Reading an antibody interface, swap by swap

The target is a lysozyme inhibitor LprI-like N-terminal domain-containing protein from Nostocales. Its site is a largely helical surface that mixes charged side chains with hydrophobic patches, and the binder is an antibody Fv.

Target sequence: MSVRNIHQRLNTTFLSVAIAPFSIAAISTPSPAQEIVAQKVNCNNANTTPELKYCSQLSYEAADKRLNEVYKRVTSNLINDQKQILVSAQQAWIKFRDNNCNFETYGSRGGTGYEVFRNGCLERLTKQRTKDLQDFLSR

Starting design: VH: QVQLQQSGGGLVQPGGSMKIFCAASGFTFSDYNMDWVRQSPEKGLEWVAEITKEGGEIETYYAESVKGRFTITRDDSKSRMSLQMNSLRAEDTGIYYCSGTNLNLDYWGQGTTVTVSS VL: DIQLTQTPLSLPVSLGDQASISCRSSQSLSELFSIIRLHWYLQKPGQSPKLLIYKVSNRASGVPDRFSGSGSGTDFTLKISSVEAEDLGVYFCSQSNFLRTFGGGTKLEIK

Computed backbone of the complex, before any changes:
Amino acid sequence: MSVRNIHQRLNTTFLSVAIAPFSIAAISTPSPAQEIVAQKVNCNNANTTPELKYCSQLSYEAADKRLNEVYKRVTSNLINDQKQILVSAQQAWIKFRDNNCNFETYGSRGGTGYEVFRNGCLERLTKQRTKDLQDFLSR
Amino acid sequence: QVQLQQSGGGLVQPGGSMKIFCAASGFTFSDYNMDWVRQSPEKGLEWVAEITKEGGEIETYYAESVKGRFTITRDDSKSRMSLQMNSLRAEDTGIYYCSGTNLNLDYWGQGTTVTVSS
Amino acid sequence: DIQLTQTPLSLPVSLGDQASISCRSSQSLSELFSIIRLHWYLQKPGQSPKLLIYKVSNRASGVPDRFSGSGSGTDFTLKISSVEAEDLGVYFCSQSNFLRTFGGGTKLEIK
């Protein structure tokens, strides 16, 4: 199964249905839909808003995990001075990514597709950053 | 019902080899990062190895204490993961857990004991 | 590597008490990573660890709402608002933002 295909579906169908099952920072209960979705959803064939939200979050979190792994590899090959420069660059990149995705998804705020569109933006920029760091390793 | 069923393990002499296995059911195995985590009284829970699959590419990671001696592999078509352990040492003794993680979900096997002793 | 230090090592309680367990990371997770992958597990005697809280504050399925997690930066906390007998065991924090590591554990036990 591949979660890459979800991006083609996000542009056309998402405006009709509801909200992230957990949007609150400290007190949120885990949604039953998360466990059920993990057991039942094929992300190559996701069609409902809960399925699209779950699959877009899965795809973004996979991209984020991959970035963390590549960052780990790059960091392990650096002397301390260069590590600190990379730390600063990564901190700045995180701020850029968040602000840029806020900018790109501004028009969808408050809509049922907002979280899916934002996950798509976050995933795309995260994959771009991962490639930049991977290209550094290949030098 | 989600289940990670482990097999293998037992007693082995220092310098010996052993392979342990983890079989998954009740979830889409290919969506999960798979790990081995071991537990001993001396070190508590210690991550050993991870195998991921992203976009068809397999990535593996090893703790420094096992790098070069242990090999993690996965077979997504059979929903199985294994850990080949070579050049075993007394400090490799412990309970080995397989663990699968995805997004917000995390599952652990029942544990398999590996004892490295003469 | 990102080391995790748990306190206390042992936490004796009476049933119904509030319990609080601390996990401190050797590096700030919130400054380096977008998604803070700091998790809490409960291991009961003779069992494998079971996920309670993932990504700082999200309860795993089936986990009662008396469990809550919080924190940012280097400091993370698990709270149990009213301890029940089934909550006894050893609690571990774990991070998966980098090479996966675990805290040393906190044993929750009856006074």
């Amino acid at each position: 199964m591949s979660v890459r295909n979800i991006h083609q579906r996000l542009n056309t169908t998402f405006l009709s249905v509801a909200i992230a099952p957990f949007s609150i920072a400290a007190i949120s209960t885990p949604s039953p839909a998360q466990e059920i979705v993990a057991q039942k959803v094929n992300c190559n064939n996701a069609n409902t808003t809960p399925e699209l939200k779950y699959c877009s979050q899965l795809s973004y979190e996979a991209a984020d995990k991959r970035l963390n792994e590549v960052y780990k590899r790059v960091t392990s090959n650096l002397i301390n001075d260069q590590k600190q420069i990379l730390v600063s660059a990564q901190q700045a990149w995180i701020k850029f990514r968040d602000n840029n995705c806020n900018f790109e998804t501004y028009g969808s705020r408050g809509g049922t597709g907002y979280e899916v569109f934002r996950n798509g933006c976050l995933e795309r920029l995260t994959k771009q950053r991962t490639k930049d760091l991977q290209d550094f390793l290949s030098r | 019902q989600v289940q990670l069923q482990q097999s293998g393990g037992g007693l082995v002499q220092p310098g010996g080899s052993m392979k342990i296995f983890c079989a998954a059911s009740g979830f889409t195995f290919s969506d999960y990062n798979m790990d081995w985590v071991r537990q001993s009284p001396e070190k508590g829970l210690e991550w050993v190895a991870e195998i991921t699959k992203e976009g068809g590419e397999i990535e593996t990671y090893y703790a420094e204490s096992v790098k070069g001696r242990f090999t993690i592999t996965r077979d997504d078509s059979k929903s199985r993961m294994s850990l080949q352990m070579n050049s075993l040492r007394a400090e490799d003794t412990g309970i080995y857990y397989c663990s699968g993680t995805n997004l917000n979900l995390d599952y652990w096997g029942q544990g398999t004991t590996v004892t490295v002793s003469s | 590597d990102i080391q995790l230090t748990q306190t206390p090592l042992s936490l004796p309680v009476s049933l119904g008490d509030q319990a609080s367990i601390s996990c401190r990371s050797s590096q700030s997770l919130s400054e380096l990573f977008s998604i803070i992958r700091l998790h809490w597990y409960l291991q009961k005697p003779g069992q494998s660890p079971k996920l309670l809280i993932y990504k700082v504050s999200n309860r795993a399925s089936g986990v009662p709402d008396r469990f809550s997690g919080s924190g940012s930066g280097t400091d993370f906390t698990l709270k149990i608002s009213s301890v029940e007998a089934e909550d006894l065991g050893v609690y571990f924090c774990s991070q998966s933002n980098f090479l996966r590591t675990f805290g040393g554990g906190t044993k929750l036990e009856i006074k």

All structures here are computed, and every effect on binding is a model's prediction, not a measurement. HC and LC mark heavy and light chain residues, numbered sequentially along each chain; unmarked residues belong to the target.

At the start, HC Leu103 rests against Leu58 and Glu61, while LC Arg37 and LC Lys55 form salt bridges with Asp64 and Glu61. Each mutant is built on, and compared with, the working design, the best so far.

Problem: What does HC Asp31→Asn + HC Asn104→Tyr do to the starting design?

Solution: The mutant scores above it and becomes the working design. In CDR-H1, HC Asp31 had no stable contact; asparagine hydrogen-bonds to the Val41 backbone and meets Leu58. In CDR-H3, HC Asn104 only grazed Glu61, whereas tyrosine lays its broad ring against Pro30, Gln34 and Tyr54. The pose shifts, bringing CDR-H1 against Gln39 and Lys40 but breaking a salt bridge to Arg73. Either swap could be responsible.

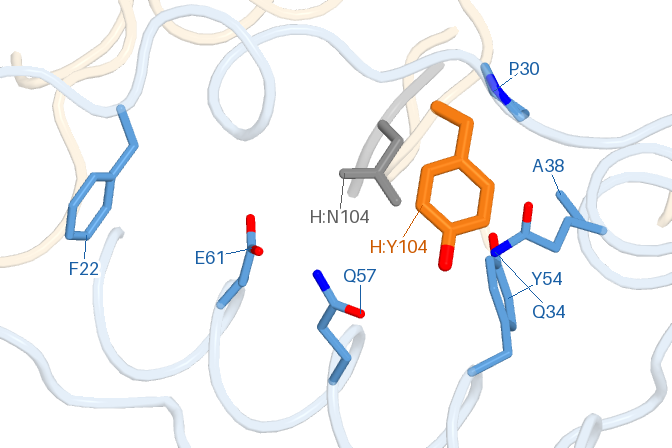
HC Asn104→Tyr near Pro30, Gln34 and Tyr54, with the old side chain gray, the new one orange and target residues blue. Each close-up shows one of several predicted models, with close polar atoms joined by dashes; some don't hold up in repeat predictions, and the text doesn't count them.

Problem: How does HC Asn102→Leu fare, in CDR-H3?

Solution: It scores far below the working design. The asparagine hydrogen-bonded to Tyr54 and the Ala38 backbone. Leucine, similar in size but nonpolar, makes neither bond and leans on Leu58 instead, and several CDR-H1 contacts disappear. This position appears to need polar partners for those target groups.

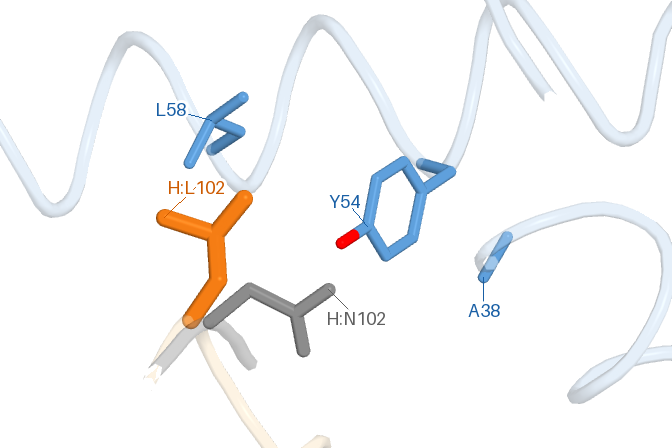
HC Asn102→Leu with Ala38, Tyr54 and Leu58.

Problem: What about HC Asn102→Glu + HC Tyr104→Asn?

Solution: This pair lands below the working design. In a different pose, the glutamate forms a salt bridge with Lys65 and the new asparagine bonds to Glu61. These apparently fail to repay the lost bonds to Ala38 and Tyr54 and the lost ring packing.

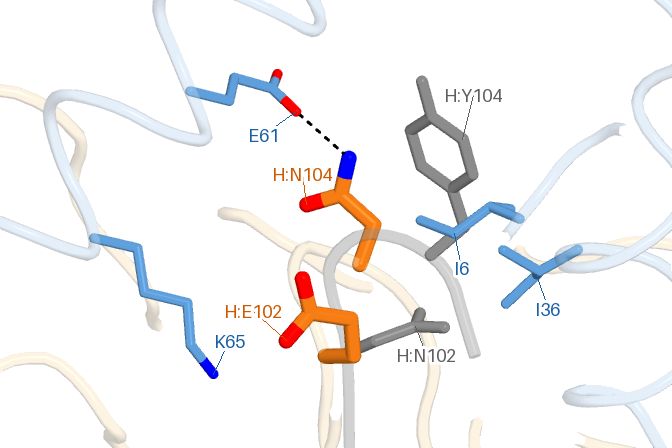
HC Asn102→Glu + HC Tyr104→Asn near Glu61 and Lys65, with the old binder overlaid on the new pose.

Problem: Where does HC Lys53→Asn + HC Tyr104→Asn stand?

Solution: Below the working design. HC position 53, in CDR-H2, makes no lasting contact with either side chain. At HC 104, asparagine merely brushes Pro30, and HC Asn102 loses its bond to Ala38, so the missing ring is the likelier cause.

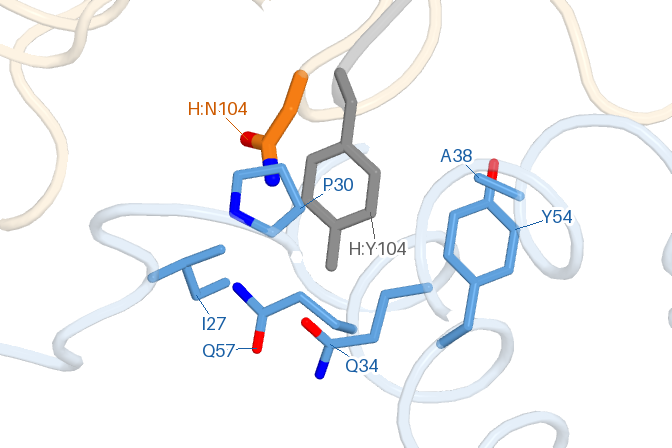
HC Tyr104→Asn with Pro30, Gln34 and Tyr54.

Problem: What follows from HC Phe27→Pro + LC Phe33→Leu?

Solution: The mutant scores far below the working design. HC Phe27 lay against Gln39; proline hardly reaches Lys40, and the flanking backbone bonds to Gln39 and Lys40 vanish, perhaps because proline constrains the loop. In CDR-L1, leucine gives up the ring's contact with Asn68 and only skims Gln91 and Ile94. The two losses cannot be weighed separately.

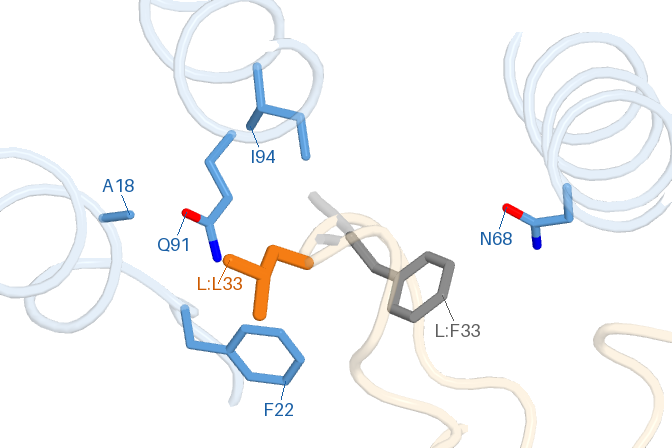
LC Phe33→Leu with Asn68, Gln91 and Ile94.

Problem: How does LC Ser34→Phe + LC Arg59→Gly compare?

Solution: It scores below the working design. In CDR-L1, serine's hydrogen bond to Arg97 gives way to ring packing there, plus a backbone bond to Arg4. In CDR-L2, glycine keeps the backbone bond to Thr29 but drops the one to Ser28, possibly through added flexibility. Either change may cost.

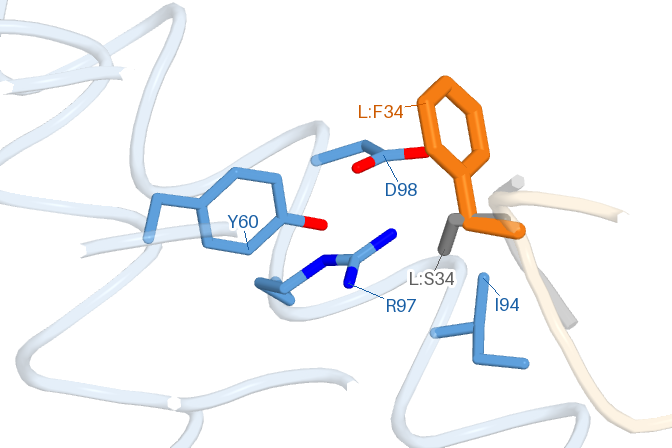
LC Ser34→Phe with Tyr60, Ile94 and Arg97.

Problem: What happens with HC Tyr107→Pro + LC Arg59→Gly?

Solution: The result is far below the working design, with no reliable pose from which to read new contacts. HC Tyr107, in CDR-H3, had hydrogen-bonded to Gln39, which proline's side chain cannot do. The previous mutant still docked with the same glycine, so suspicion falls on the proline.

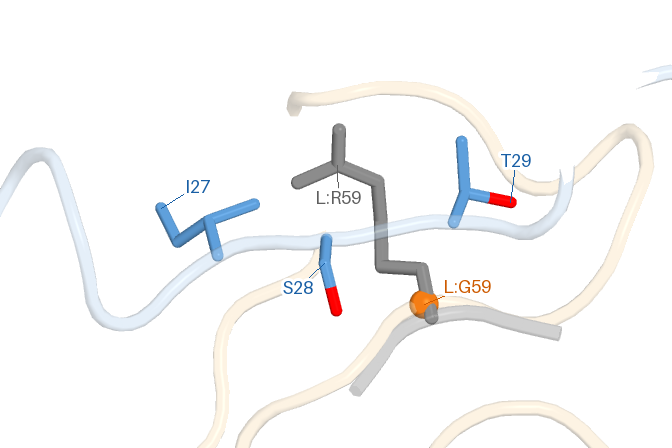
LC Arg59→Gly near Ile27, Ser28 and Thr29, with the mutant overlaid on the working design's pose.

Problem: What does HC Tyr104→Gln do alone?

Solution: It scores below the working design. Glutamine reaches Pro30 but leaves Gln34 and Tyr54, and HC Asn102 again loses its bond to Ala38. This single swap suggests that the ring both fills a surface and steadies the loop.

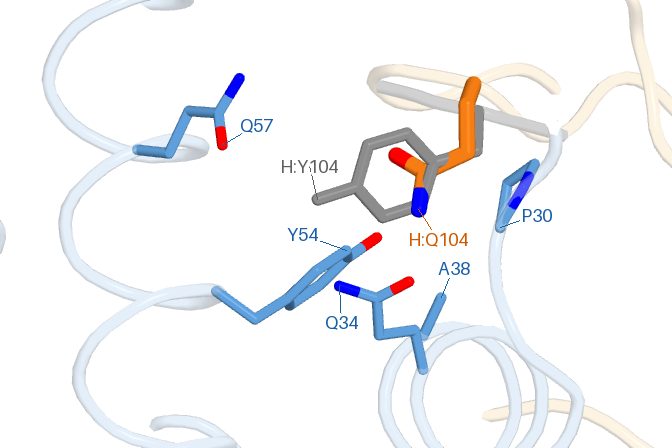
HC Tyr104→Gln with Pro30, Gln34 and Tyr54.

Problem: How does HC Glu54→Ser + LC Glu31→His turn out?

Solution: It scores about level with the working design, which stays. In CDR-H2, glutamate rested on Ala62, and serine just grazes Ala62 and Arg66. In CDR-L1, both side chains scarcely meet Gln91. Neither glutamate had a salt bridge to the target, which may explain the indifference.

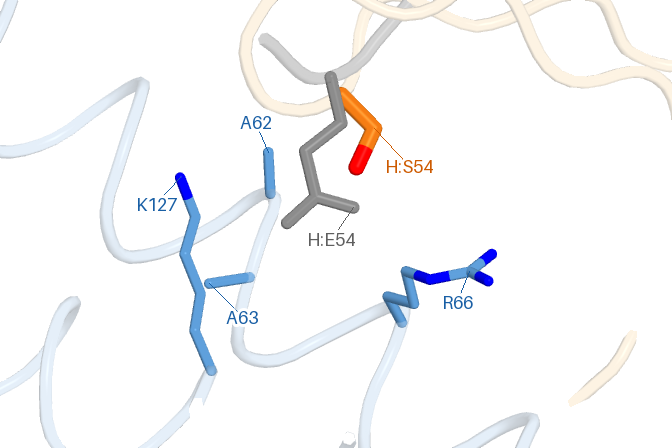
HC Glu54→Ser with Ala62 and Arg66.

Problem: And HC Tyr32→Phe + HC Glu54→Tyr?

Solution: This mutant scores above the working design and replaces it. Removing the hydroxyl at HC 32, in CDR-H1, sacrifices a bond to the Ala38 backbone, and a few other contacts go too. But the new tyrosine covers Arg66 as well as Ala62, and aromatic rings sit well against arginine. That packing plausibly drives the gain, though neither swap is tested alone.

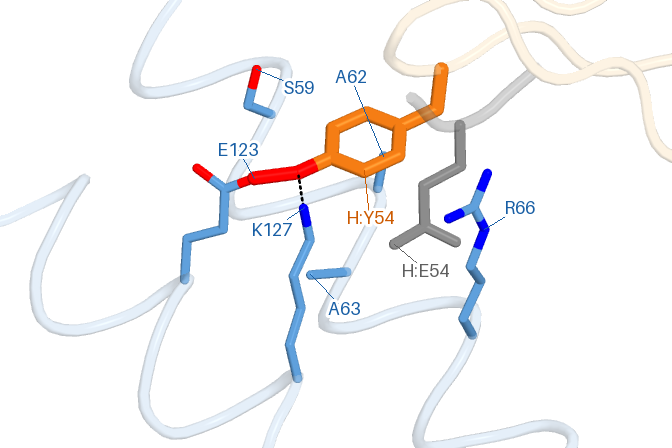
HC Glu54→Tyr with Ala62, Ala63, Arg66 and Lys127.

Problem: What comes of HC Thr28→Leu + LC Arg37→His?

Solution: The pair scores below the working design. In CDR-H1, leucine keeps the backbone bond to Gln39 and touches Lys40 and Asn42, but lacks the hydroxyl that bonded to the Lys40 and Val41 backbone. In CDR-L1, the shorter, mostly neutral histidine loses arginine's salt bridge with Asp64, its bond to the Glu61 backbone and its packing against Lys65. Both swaps remove polar anchors, so both may contribute.

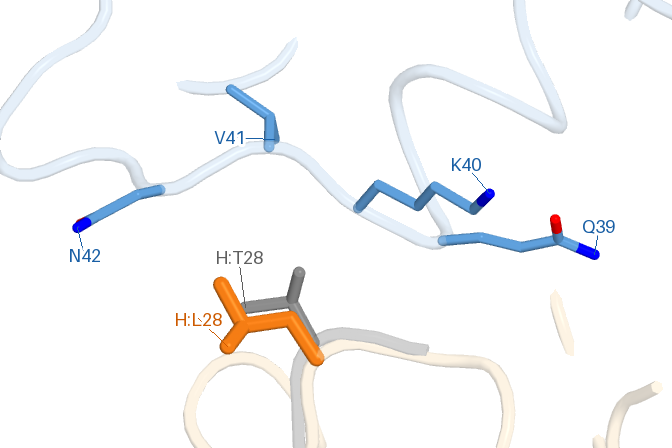
HC Thr28→Leu with Gln39, Lys40, Val41 and Asn42.

Problem: Where does LC Phe98→Thr, in CDR-L3, land?

Solution: Above the working design, and it is carried forward. Phenylalanine lay against Lys72; threonine keeps that contact and adds Asn68. Elsewhere, HC Asn31 regains Leu58, HC Glu59 meets Arg66 and LC Leu32 meets Gln90. A smaller side chain may let the Fv settle closer to this polar patch.

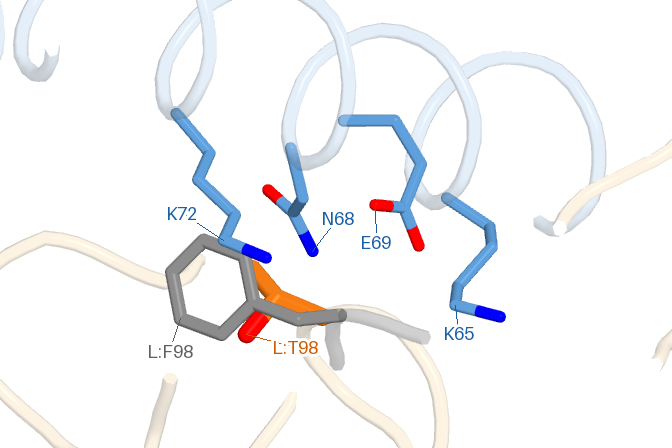
LC Phe98→Thr with Asn68 and Lys72.

Problem: What is the effect of HC Tyr107→Ser + LC Phe33→Leu?

Solution: It scores far below the working design and finds no dependable pose. The old side chains engaged Gln39 and Asn68, respectively. Both mutants lacking HC Tyr107 lose their pose, hinting that it matters, but both carrying LC Leu33 also fall far, so the blame stays unresolved.

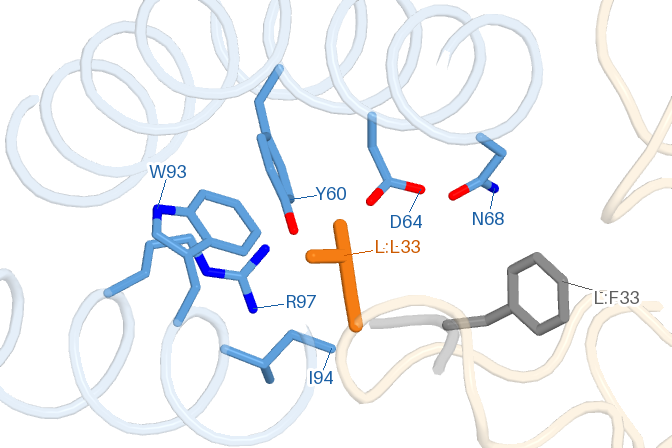
LC Phe33→Leu near Asn68 and Ile94, with the mutant overlaid on the working design's pose.

Problem: How does HC Tyr54→Phe + LC Ser34→His fare?

Solution: It comes in below the working design. Phenylalanine preserves tyrosine's packing against Ala62, Ala63, Arg66 and Lys127. Histidine trades serine's bond to Arg97 for one to Tyr60 and lies against both, while LC Arg37 leaves Lys65. Losing the Arg97 bond may matter, as with the earlier phenylalanine at LC 34, but the contacts do not settle it.

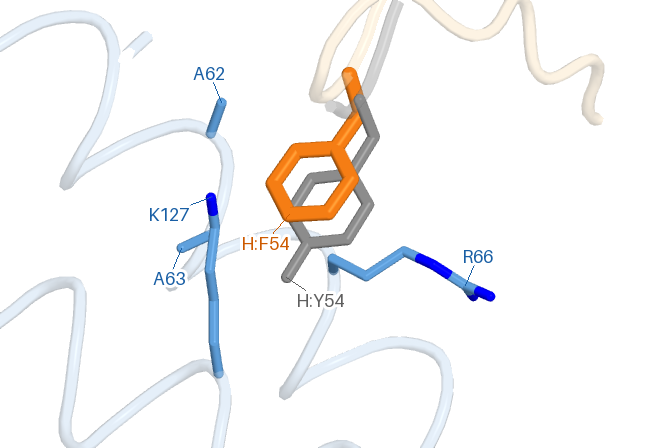
HC Tyr54→Phe with Ala62, Ala63, Arg66 and Lys127.

The best design overall carries HC Asp31→Asn + HC Tyr32→Phe + HC Glu54→Tyr + HC Asn104→Tyr + LC Phe98→Thr. It scores far above the start, with a confidently predicted interface.

Final design: VH: QVQLQQSGGGLVQPGGSMKIFCAASGFTFSNFNMDWVRQSPEKGLEWVAEITKYGGEIETYYAESVKGRFTITRDDSKSRMSLQMNSLRAEDTGIYYCSGTNLYLDYWGQGTTVTVSS VL: DIQLTQTPLSLPVSLGDQASISCRSSQSLSELFSIIRLHWYLQKPGQSPKLLIYKVSNRASGVPDRFSGSGSGTDFTLKISSVEAEDLGVYFCSQSNTLRTFGGGTKLEIK

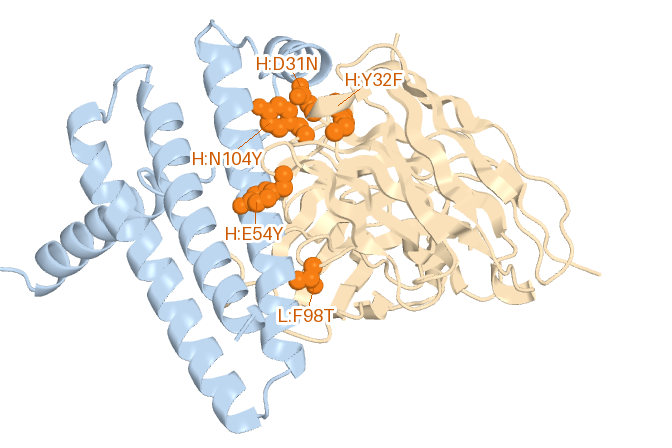
The final complex, with the target pale blue, the binder pale orange and side chains that differ from the start as orange spheres.

What does this target want? Single swaps give the clearest advice: the predictions favor asparagine at HC 102 for Ala38 and Tyr54, tyrosine at HC 104 over Pro30, Gln34 and Tyr54, and compact threonine at LC 98 beside Asn68 and Lys72.

Less directly, they favor an aromatic ring at HC 54 over Ala62 and Arg66, and HC Thr28 and HC Asn31 bonding to the backbone from Gln39 to Val41. They also support keeping HC Phe27 and HC Tyr107 at Gln39, LC Phe33 at Asn68, LC Ser34 at Arg97 and LC Arg37 at Asp64. They disfavor leucine in place of hydrogen-bonding side chains, proline at HC 27 or 107, bulk at LC 34 and glycine at LC 59, though most of those warnings rest on paired swaps.